Interviewer: What chemical problem does this site pose?

Designer: On elongation factor 1-beta from Candidatus Lokiarchaeota, our antibody Fv faces acidic loops beside helices that mix charged and hydrophobic side chains. It has to accommodate carboxylates, lysines and greasy patches together. All structures and outcomes here are computed, so they are plausible but unverified.

Interviewer: The target sequence is: MTENKPKKKKGPKTLLGVFEIIPDDMEGLDELMEKIIKPTVEKADGIVETYRVQDIAFGAKKIIARIILKERDGGTQPLEDALMGLEEVQRAECSMVSIIS

The starting binder, numbered sequentially along each chain, is: VH: EVQLQESGPSLVKPSQTLSLTCSVTGDSITSSTLSWIRKFPGNKLEYMGYIKSSGYIYYHPSLKSRISITRDTSKNQYYLQLNSVTTEDTATYYCARRGGKYWGQGTSVTVSS VL: DIVLTQSPATLSVTPGDSVSLSCRASQSVAAVLHWYQQKSHESPRLLIKYATTLLSGIPSRFSGSGSGTDFTLSINSVETEDFGMYFCQQVFYQPRTFGGGTKLEIK

Structure prediction before any mutation:
């Protein structure tokens, strides 16, 4: 009698994306994260794990956000597009994606 | 101090193209997104679209077939073109930057035969 | 499109009165709602971002509250310079939309 083990679950993987976001206004970045970016990520069924602000040059700043997502059609591109659609965001791109489950 | 100034014709005939300029002083136009907004008679405001510093453009869906937003970084100016205007396009036109922190004075445009 | 309904359409007050202006959204816009003032022959002036954040240079007698669908702009002790139009704007959904405005006028 062979034991019937369940097949390994083949569900959507959990991704960690590193998103680089250049804001339109360099003031009020924590508020931009809390009021605009986090709700936009949540609307896309993601979670902002952490973020930091990186000074680039001459007063310019970049937000580096670690975002948890379930694997989906188009990968991280739909969220990149959603962030790019925000007037408050000049640029948004995912620079690194890792599978964490 | 950042200042914006709209300019263009105050009178345009129906079916023609409305062309407006937004001139920016005190900041480079490569540093922020510019939006075009218009206010109709009766105090109705409409967000028309924007152009980001990268050149990425958004247009209101109802205007998409006839609107063009462009810029010239060497002149530090933005441009609005609205084709095939009707009397319904009579409005005061504004440019705005940094999410509405800075507005031009507005330019009144009448579309009439 | 998100419809923002402002009420009342006109609010007549005496300087020194405290007032509240309402903006109701047709569906939740989270806290992503701004308030503008526009006086006669002037361009709009941004007063409040994200429902509650007062812009630099705006008098502290202005305040905002609310989230989701119900938002309020409050003016504690109206001054003569406050008379004019007030508009709410949502920027959570495209297209971005404005309310129809509330006219604050002297009684």
């Amino acid at each position: 009698m062979t034991e019937n083990k369940p097949k390994k679950k083949k569900g959507p993987k959990t991704l960690l994306g590193v998103f680089e976001i250049i804001p339109d206004d360099m003031e009020g970045l924590d508020e931009l994260m809390e009021k605009i970016i986090k709700p936009t990520v949540e609307k896309a069924d993601g979670i902002v794990e952490t973020y930091r602000v990186q000074d680039i040059a001459f007063g310019a700043k970049k937000i580096i956000a670690r975002i948890i997502l379930k694997e989906r059609d188009g990968g991280t591109q739909p969220l990149e597009d959603a962030l790019m659609g925000l007037e408050e965001v000049q640029r948004a791109e995912c620079s690194m994606v890792s599978i964490i489950s | 101090e950042v200042q914006l100034q709209e300019s263009g014709p105050s009178l345009v005939k129906p079916s023609q193209t409305l062309s407006l300029t937004c001139s920016v002083t005190g900041d480079s136009i490569t540093s922020s997104t510019l939006s075009w907004i218009r206010k109709f008679p009766g105090n109705k405001l409409e967000y028309m679209g924007y152009i980001k510093s990268s050149g990425y453009i958004y247009y209101h869906p109802s205007l998409k077939s006839r609107i063009s937003i462009t810029r010239d970084t060497s002149k530090n100016q933005y441009y609005l073109q609205l084709n095939s205007v009707t009397t319904e396009d009579t409005a005061t036109y504004y440019c705005a930057r940094r999410g509405g922190k800075y507005w031009g004075q507005g330019t009144s445009v009448t579309v009439s035969s | 499109d998100i419809v923002l309904t402002q009420s009342p359409a006109t609010l007549s007050v005496t300087p020194g009165d405290s007032v509240s202006l309402s903006c109701r959204a047709s569906q939740s816009v989270a806290a992503v709602l701004h308030w503008y003032q526009q006086k006669s022959h002037e361009s709009p002036r941004l007063l409040i971002k994200y429902a509650t954040t007062l812009l630099s240079g705006i008098p502290s007698r202005f305040s905002g509250s609310g989230s989701g669908t119900d938002f309020t702009l409050s003016i504690n002790s109206v001054e003569t310079e406050d008379f004019g139009m007030y508009f709410c704007q949502q920027v959570f959904y495209q297209p971005r939309t404005f309310g129809g405005g509330t006219k604050l006028e002297i009684k």

That is the reference until a candidate improves on it. Is proline in place of VH Ser53 predicted to give a better binder?

Designer: No, a comparable one. Serine hydrogen-bonds to target Gln90, while proline only rests against it, so those bonds seem dispensable. Serine stays.

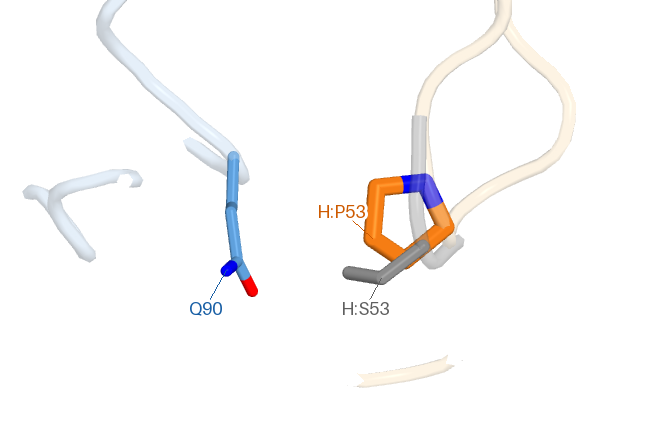
Proline in place of VH Ser53 near target Gln90, with the old side chain gray, the new one orange and target residues blue. In every panel, a dashed line is a polar contact in that particular model; the text counts only contacts that most of the models share.

Interviewer: How does threonine in place of VH Ser32 change affinity?

Designer: It probably leaves it unchanged. Both hydroxyl-bearing residues hydrogen-bond to target Asp24, and we keep serine.

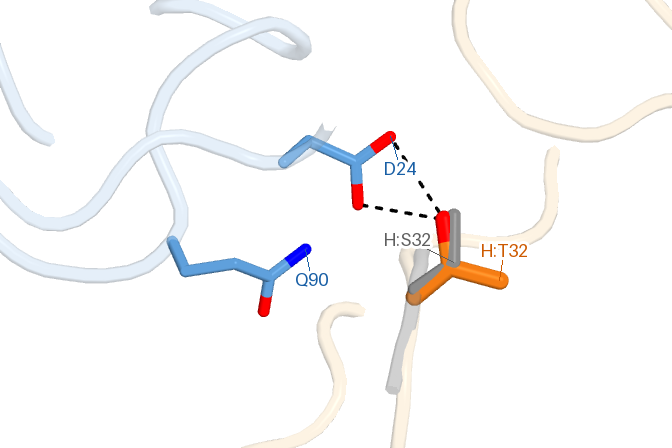
Threonine in place of VH Ser32, with target Asp24 and Gln90.

Interviewer: Is a candidate with arginine in place of VH Ser35 and tyrosine in place of VH Lys52 worth pursuing?

Designer: No, it is predicted to bind far worse. In the reference, Ser35 hydrogen-bonds to target Glu87, and Lys52 to the backbone of target Met84, Leu86 and Val89. The candidate has no reliable bound structure, and either substitution could be responsible.

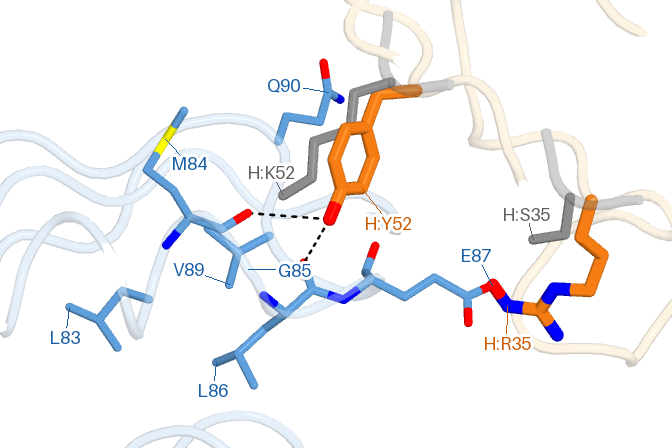
Arginine in place of VH Ser35 and tyrosine in place of VH Lys52, with target Met84 through Glu87 and Val89.

Interviewer: Would isoleucine in place of VH Ser54 be a step backward?

Designer: No, a predicted step forward. Serine hardly reaches target Gln90, whereas isoleucine lies against target Met84. Covering that hydrophobic side chain plausibly outweighs the hydrogen bonds lost at VH Ser35 and VL Tyr50. This becomes the reference.

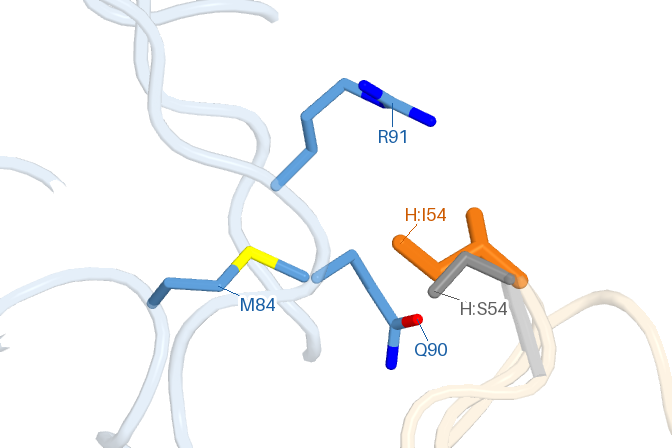
Isoleucine in place of VH Ser54, with target Met84, Gln90 and Arg91.

Interviewer: How would aspartate in place of VH Ser32 change engagement with the target?

Designer: It is expected to weaken it. A hydrogen bond to target Asp24 gives way to neighboring negative charges, which presumably repel. VH Ile54 also loses its contact with target Met84.

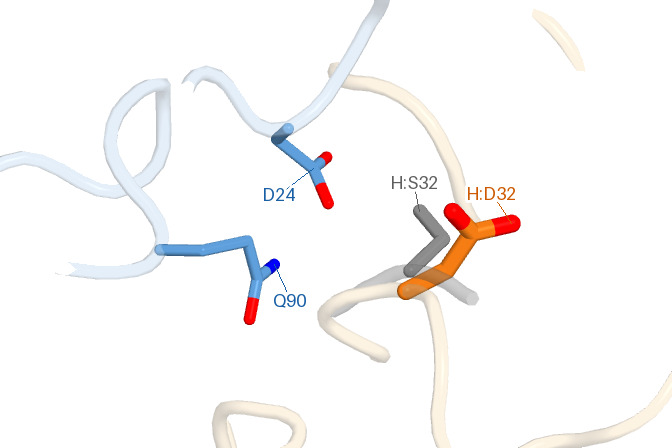
Aspartate in place of VH Ser32, with target Asp24 and Gln90.

Interviewer: Does alanine in place of VH Ser32 make a better binder?

Designer: No, it is predicted to be comparable. Alanine gives up the hydrogen bond and only grazes target Asp24, suggesting that serine's bond contributes little. The reference stands.

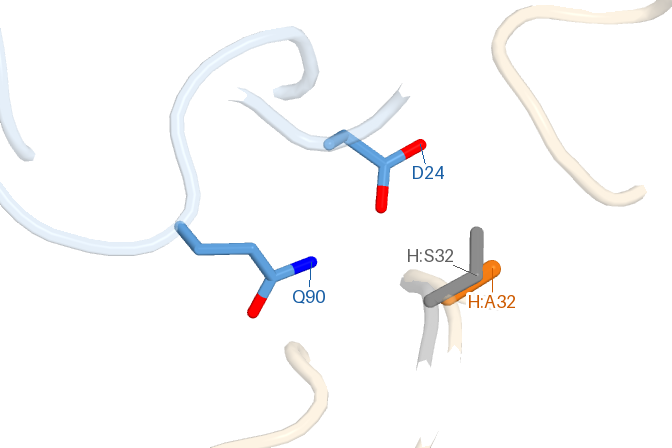
Alanine in place of VH Ser32, with target Asp24 and Gln90.

Interviewer: What does tyrosine in place of VH Lys52 do to affinity on its own?

Designer: It probably lowers it sharply, and again no dependable complex emerges. Lysine's ammonium group can donate hydrogen bonds to the clustered backbone carbonyls of target Met84, Leu86 and Val89, an arrangement a bulky phenol is unlikely to reproduce.

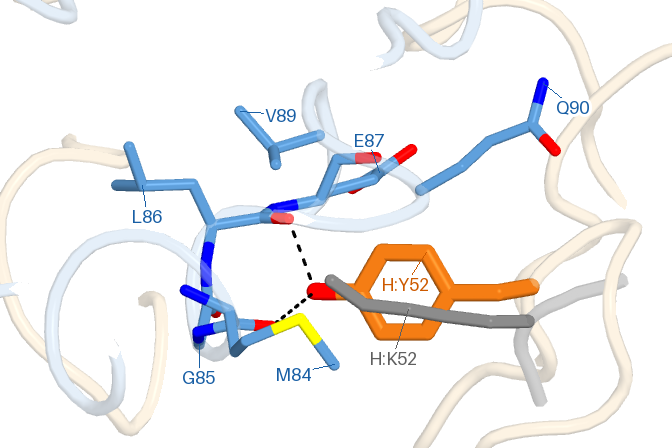
Tyrosine in place of VH Lys52, with target Met84, Leu86 and Val89.

Interviewer: Is histidine in place of VH Ser32 worth pursuing?

Designer: Yes, it is predicted to bind better and becomes the reference. Where serine hydrogen-bonds to target Asp24, histidine lies against that residue and bonds to its backbone. VH Arg98 trades its own bond to that backbone for salt bridges with target Asp25 and Glu27, so the benefit may be partly indirect.

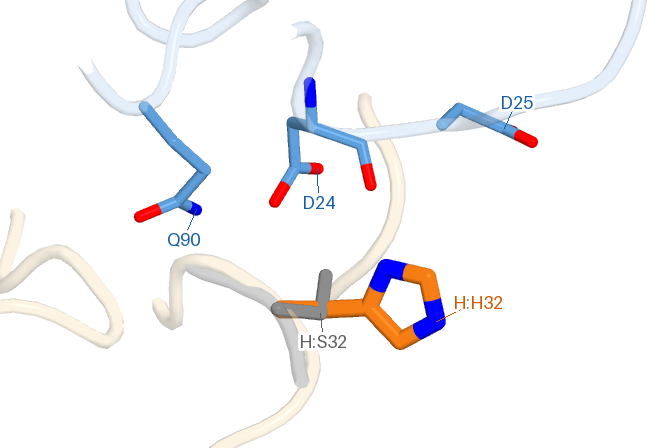
Histidine in place of VH Ser32, with target Asp24, Asp25 and Gln90.

Interviewer: Would leucine in place of VH Tyr58 set us back?

Designer: No, the prediction is more like standing still. Tyrosine has no consistent target contact and leucine merely brushes target Gly85, so the position seems peripheral. Tyrosine stays.

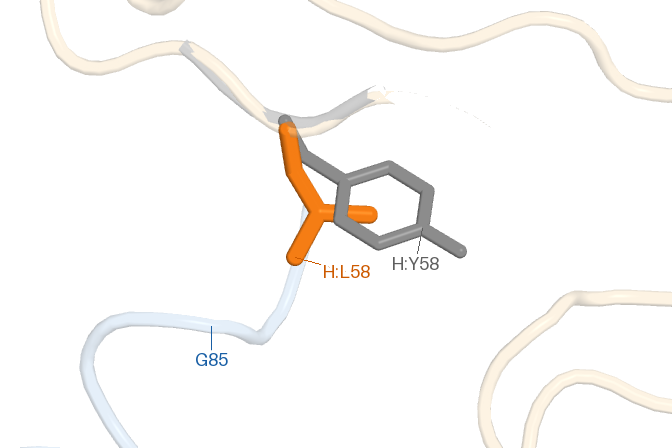
Leucine in place of VH Tyr58, with target Gly85.

Interviewer: How would tyrosine in place of VH His32, together with leucine in place of VL Phe92, change engagement?

Designer: They are expected to weaken it. Tyrosine still meets target Asp24 but lacks histidine's bond to its backbone. Leucine keeps phenylalanine's contact with target Pro39 and the backbone hydrogen bond to Lys43, but loses the packing on that lysine. Either loss could matter.

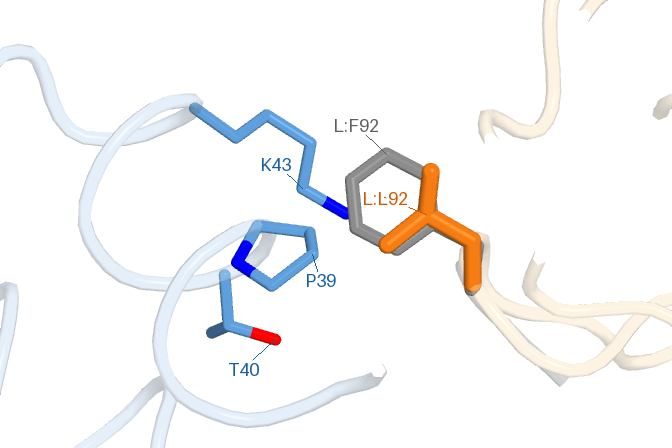
Leucine in place of VL Phe92, with target Pro39, Thr40 and Lys43.

Interviewer: Is valine in place of VH Ser35 predicted to bind better?

Designer: No, worse. Serine now only skims target Glu87, and valine makes no stable contact. VH Arg98 loses its salt bridges to target Asp25 and Glu27, so the branched side chain may disturb its neighbors.

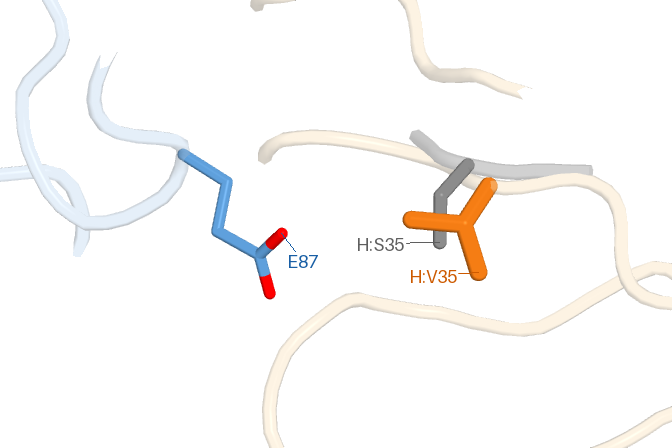
Valine in place of VH Ser35, with target Glu87.

Interviewer: How does asparagine in place of VH Ile54 affect affinity?

Designer: It probably lowers it greatly. Isoleucine's packing on target Met84 dwindles to a glancing touch, and VL Gln94 loses its hydrogen bond to the target Gly85 backbone. A polar amide seems a poor partner for methionine.

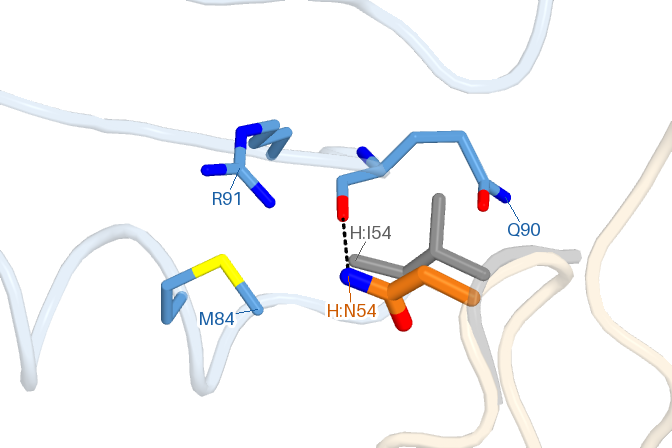
Asparagine in place of VH Ile54, with target Met84, Gln90 and Arg91.

Interviewer: Are alanine in place of VH Gly99 and alanine in place of VL Val32 worth pursuing together?

Designer: Yes, the pair is predicted to bind better and joins the reference. VH Ala99, like glycine, only grazes target Glu87, now brushing Glu88 too. VL Ala32 gives up valine's packing on target Ile36, while VH Tyr47 gains packing on Glu87. These contacts don't clearly explain the gain, and neither substitution can be credited alone.

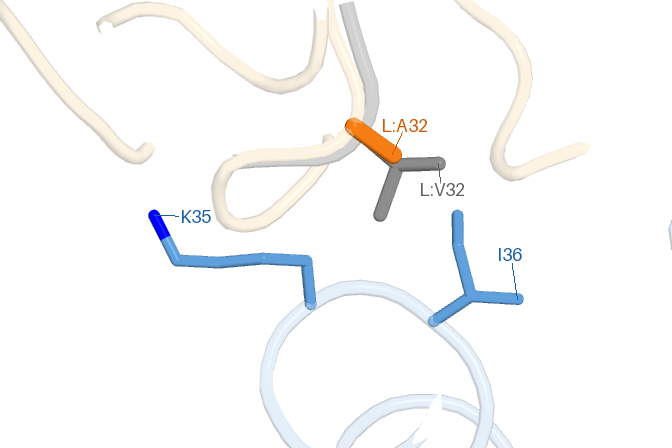
Alanine in place of VL Val32, with target Lys35 and Ile36.

Interviewer: Would tyrosine in place of VL Val91 be a step backward?

Designer: Yes, predicted binding worsens. Valine hardly touches the target, whereas tyrosine presses on Ile36 and hydrogen-bonds to the Lys35 backbone. But VH Lys101 loses its salt bridge to target Asp25, and VL packing on target Pro39 and Glu31 diminishes. The larger side chain may displace the surrounding interface.

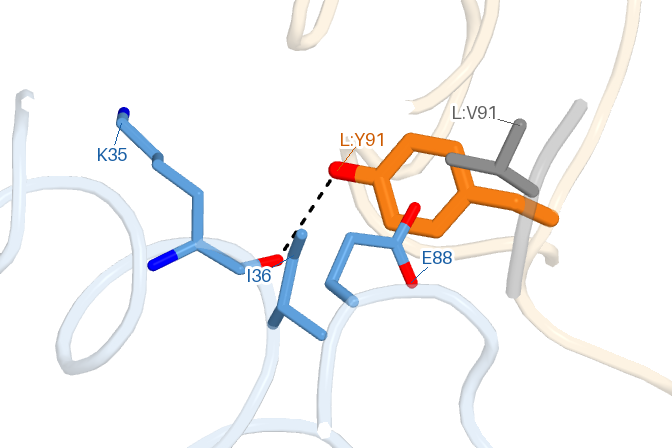
Tyrosine in place of VL Val91, with target Lys35, Ile36 and Glu88.

Interviewer: What happens to engagement with histidine in place of VL Tyr50 and glycine in place of VL Thr53?

Designer: It is expected to weaken greatly. Histidine preserves tyrosine's packing on target Glu31, Lys35 and Ile36, but glycine gives up threonine's hydrogen bond and packing at Glu31. Salt bridges to target Asp25, Glu27 and Glu31 also disappear. Weaker support for those carboxylates may explain it, though the substitutions aren't separated.

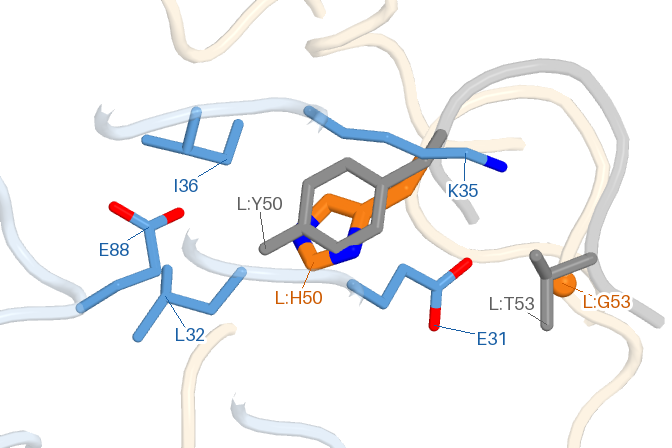
Histidine in place of VL Tyr50 and glycine in place of VL Thr53, with target Glu31, Lys35 and Ile36.

Interviewer: Do glycine in place of VH His32 and serine in place of VH Tyr58 give a better binder?

Designer: No, a worse one is predicted. Histidine's packing on target Asp24 largely vanishes, and VH Arg98 shifts from target Asp25 and Glu27 to Asp24. Neither residue at VH position 58 holds a target contact, which points toward the glycine without proving it.

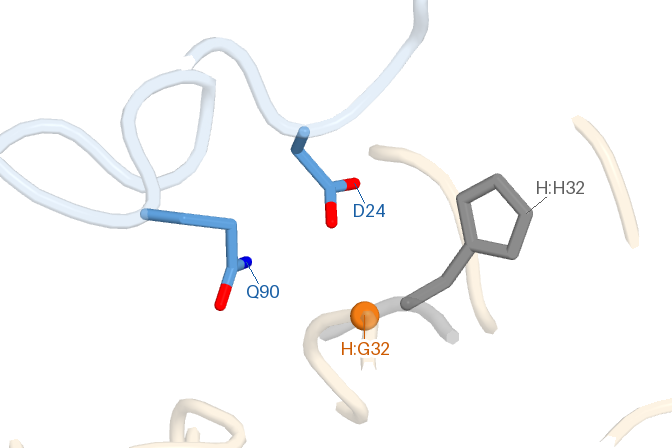
Glycine in place of VH His32, with target Asp24 and Gln90.

Interviewer: How does asparagine in place of VH Ile54 change affinity in the current reference?

Designer: It probably lowers it here too. Isoleucine's contact with target Met84 again fades. VH Lys52 picks up packing on that methionine, apparently without making up the loss.

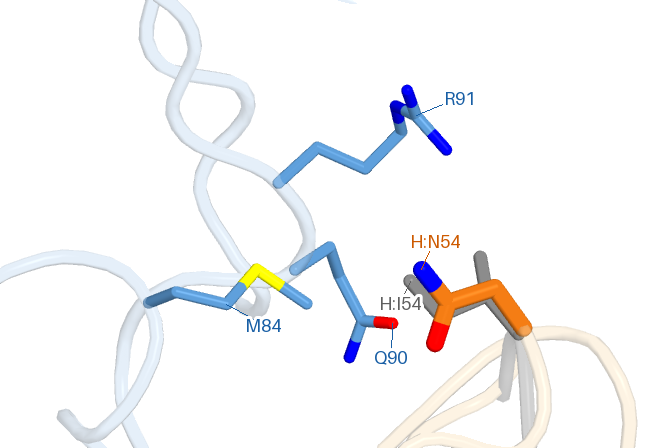
Asparagine in place of VH Ile54, with target Met84, Gln90 and Arg91.

Interviewer: Is leucine in place of VL Tyr93 worth pursuing?

Designer: No, it is predicted to bind worse. Both residues lie against target Lys43, but an aromatic face may suit lysine's long, charged side chain better. VH Thr33 and VL Ala30 also lose packing on target Glu87 and Pro39, respectively.

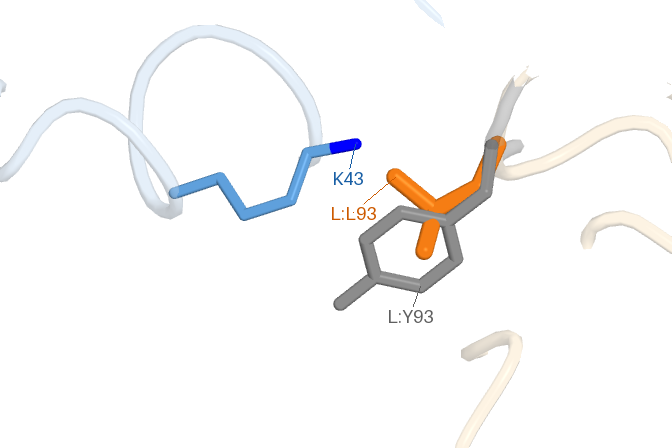
Leucine in place of VL Tyr93, with target Lys43.

Interviewer: Which design comes out best overall?

Designer: The one carrying VH His32, Ile54 and Ala99 with VL Ala32. It is predicted to bind far better than the start, with a confidently modelled interface.

Its sequence is: VH: EVQLQESGPSLVKPSQTLSLTCSVTGDSITSHTLSWIRKFPGNKLEYMGYIKSIGYIYYHPSLKSRISITRDTSKNQYYLQLNSVTTEDTATYYCARRAGKYWGQGTSVTVSS VL: DIVLTQSPATLSVTPGDSVSLSCRASQSVAAALHWYQQKSHESPRLLIKYATTLLSGIPSRFSGSGSGTDFTLSINSVETEDFGMYFCQQVFYQPRTFGGGTKLEIK

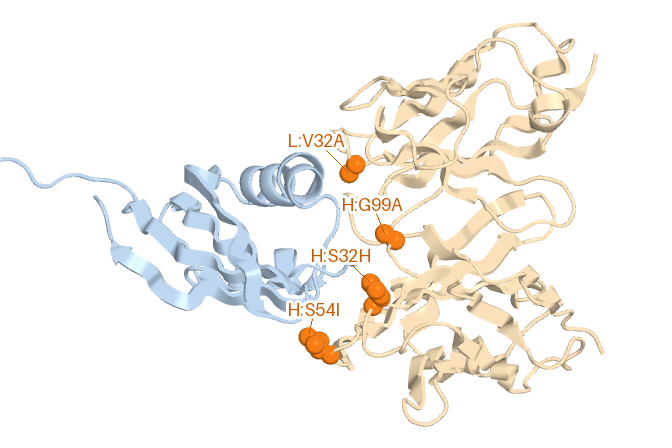
The final complex, with the target pale blue, the binder pale orange and side chains that differ from the start as orange spheres.

Interviewer: What does this target want from a binder?

Designer: The predictions favor lysine at VH 52 for the backbone around target Leu86, a hydrophobic side chain at VH 54 for Met84, and histidine at VH 32 against Asp24. Positive and polar groups serve the target's carboxylates: VH Arg98 and Lys101 at Asp25 and Glu27, VL Arg96 with VH Thr33 and Tyr47 at Glu87, and VL Lys49 and Thr53 at Glu31. The aromatic VL Tyr50, Phe92 and Tyr93 cover the helical surface from target Glu31 to Lys43.

They disfavor negative charge beside target Asp24, tyrosine at VH 52, asparagine at VH 54, and added bulk at VH 35 or VL 91, where even new contacts can come at the expense of established salt bridges.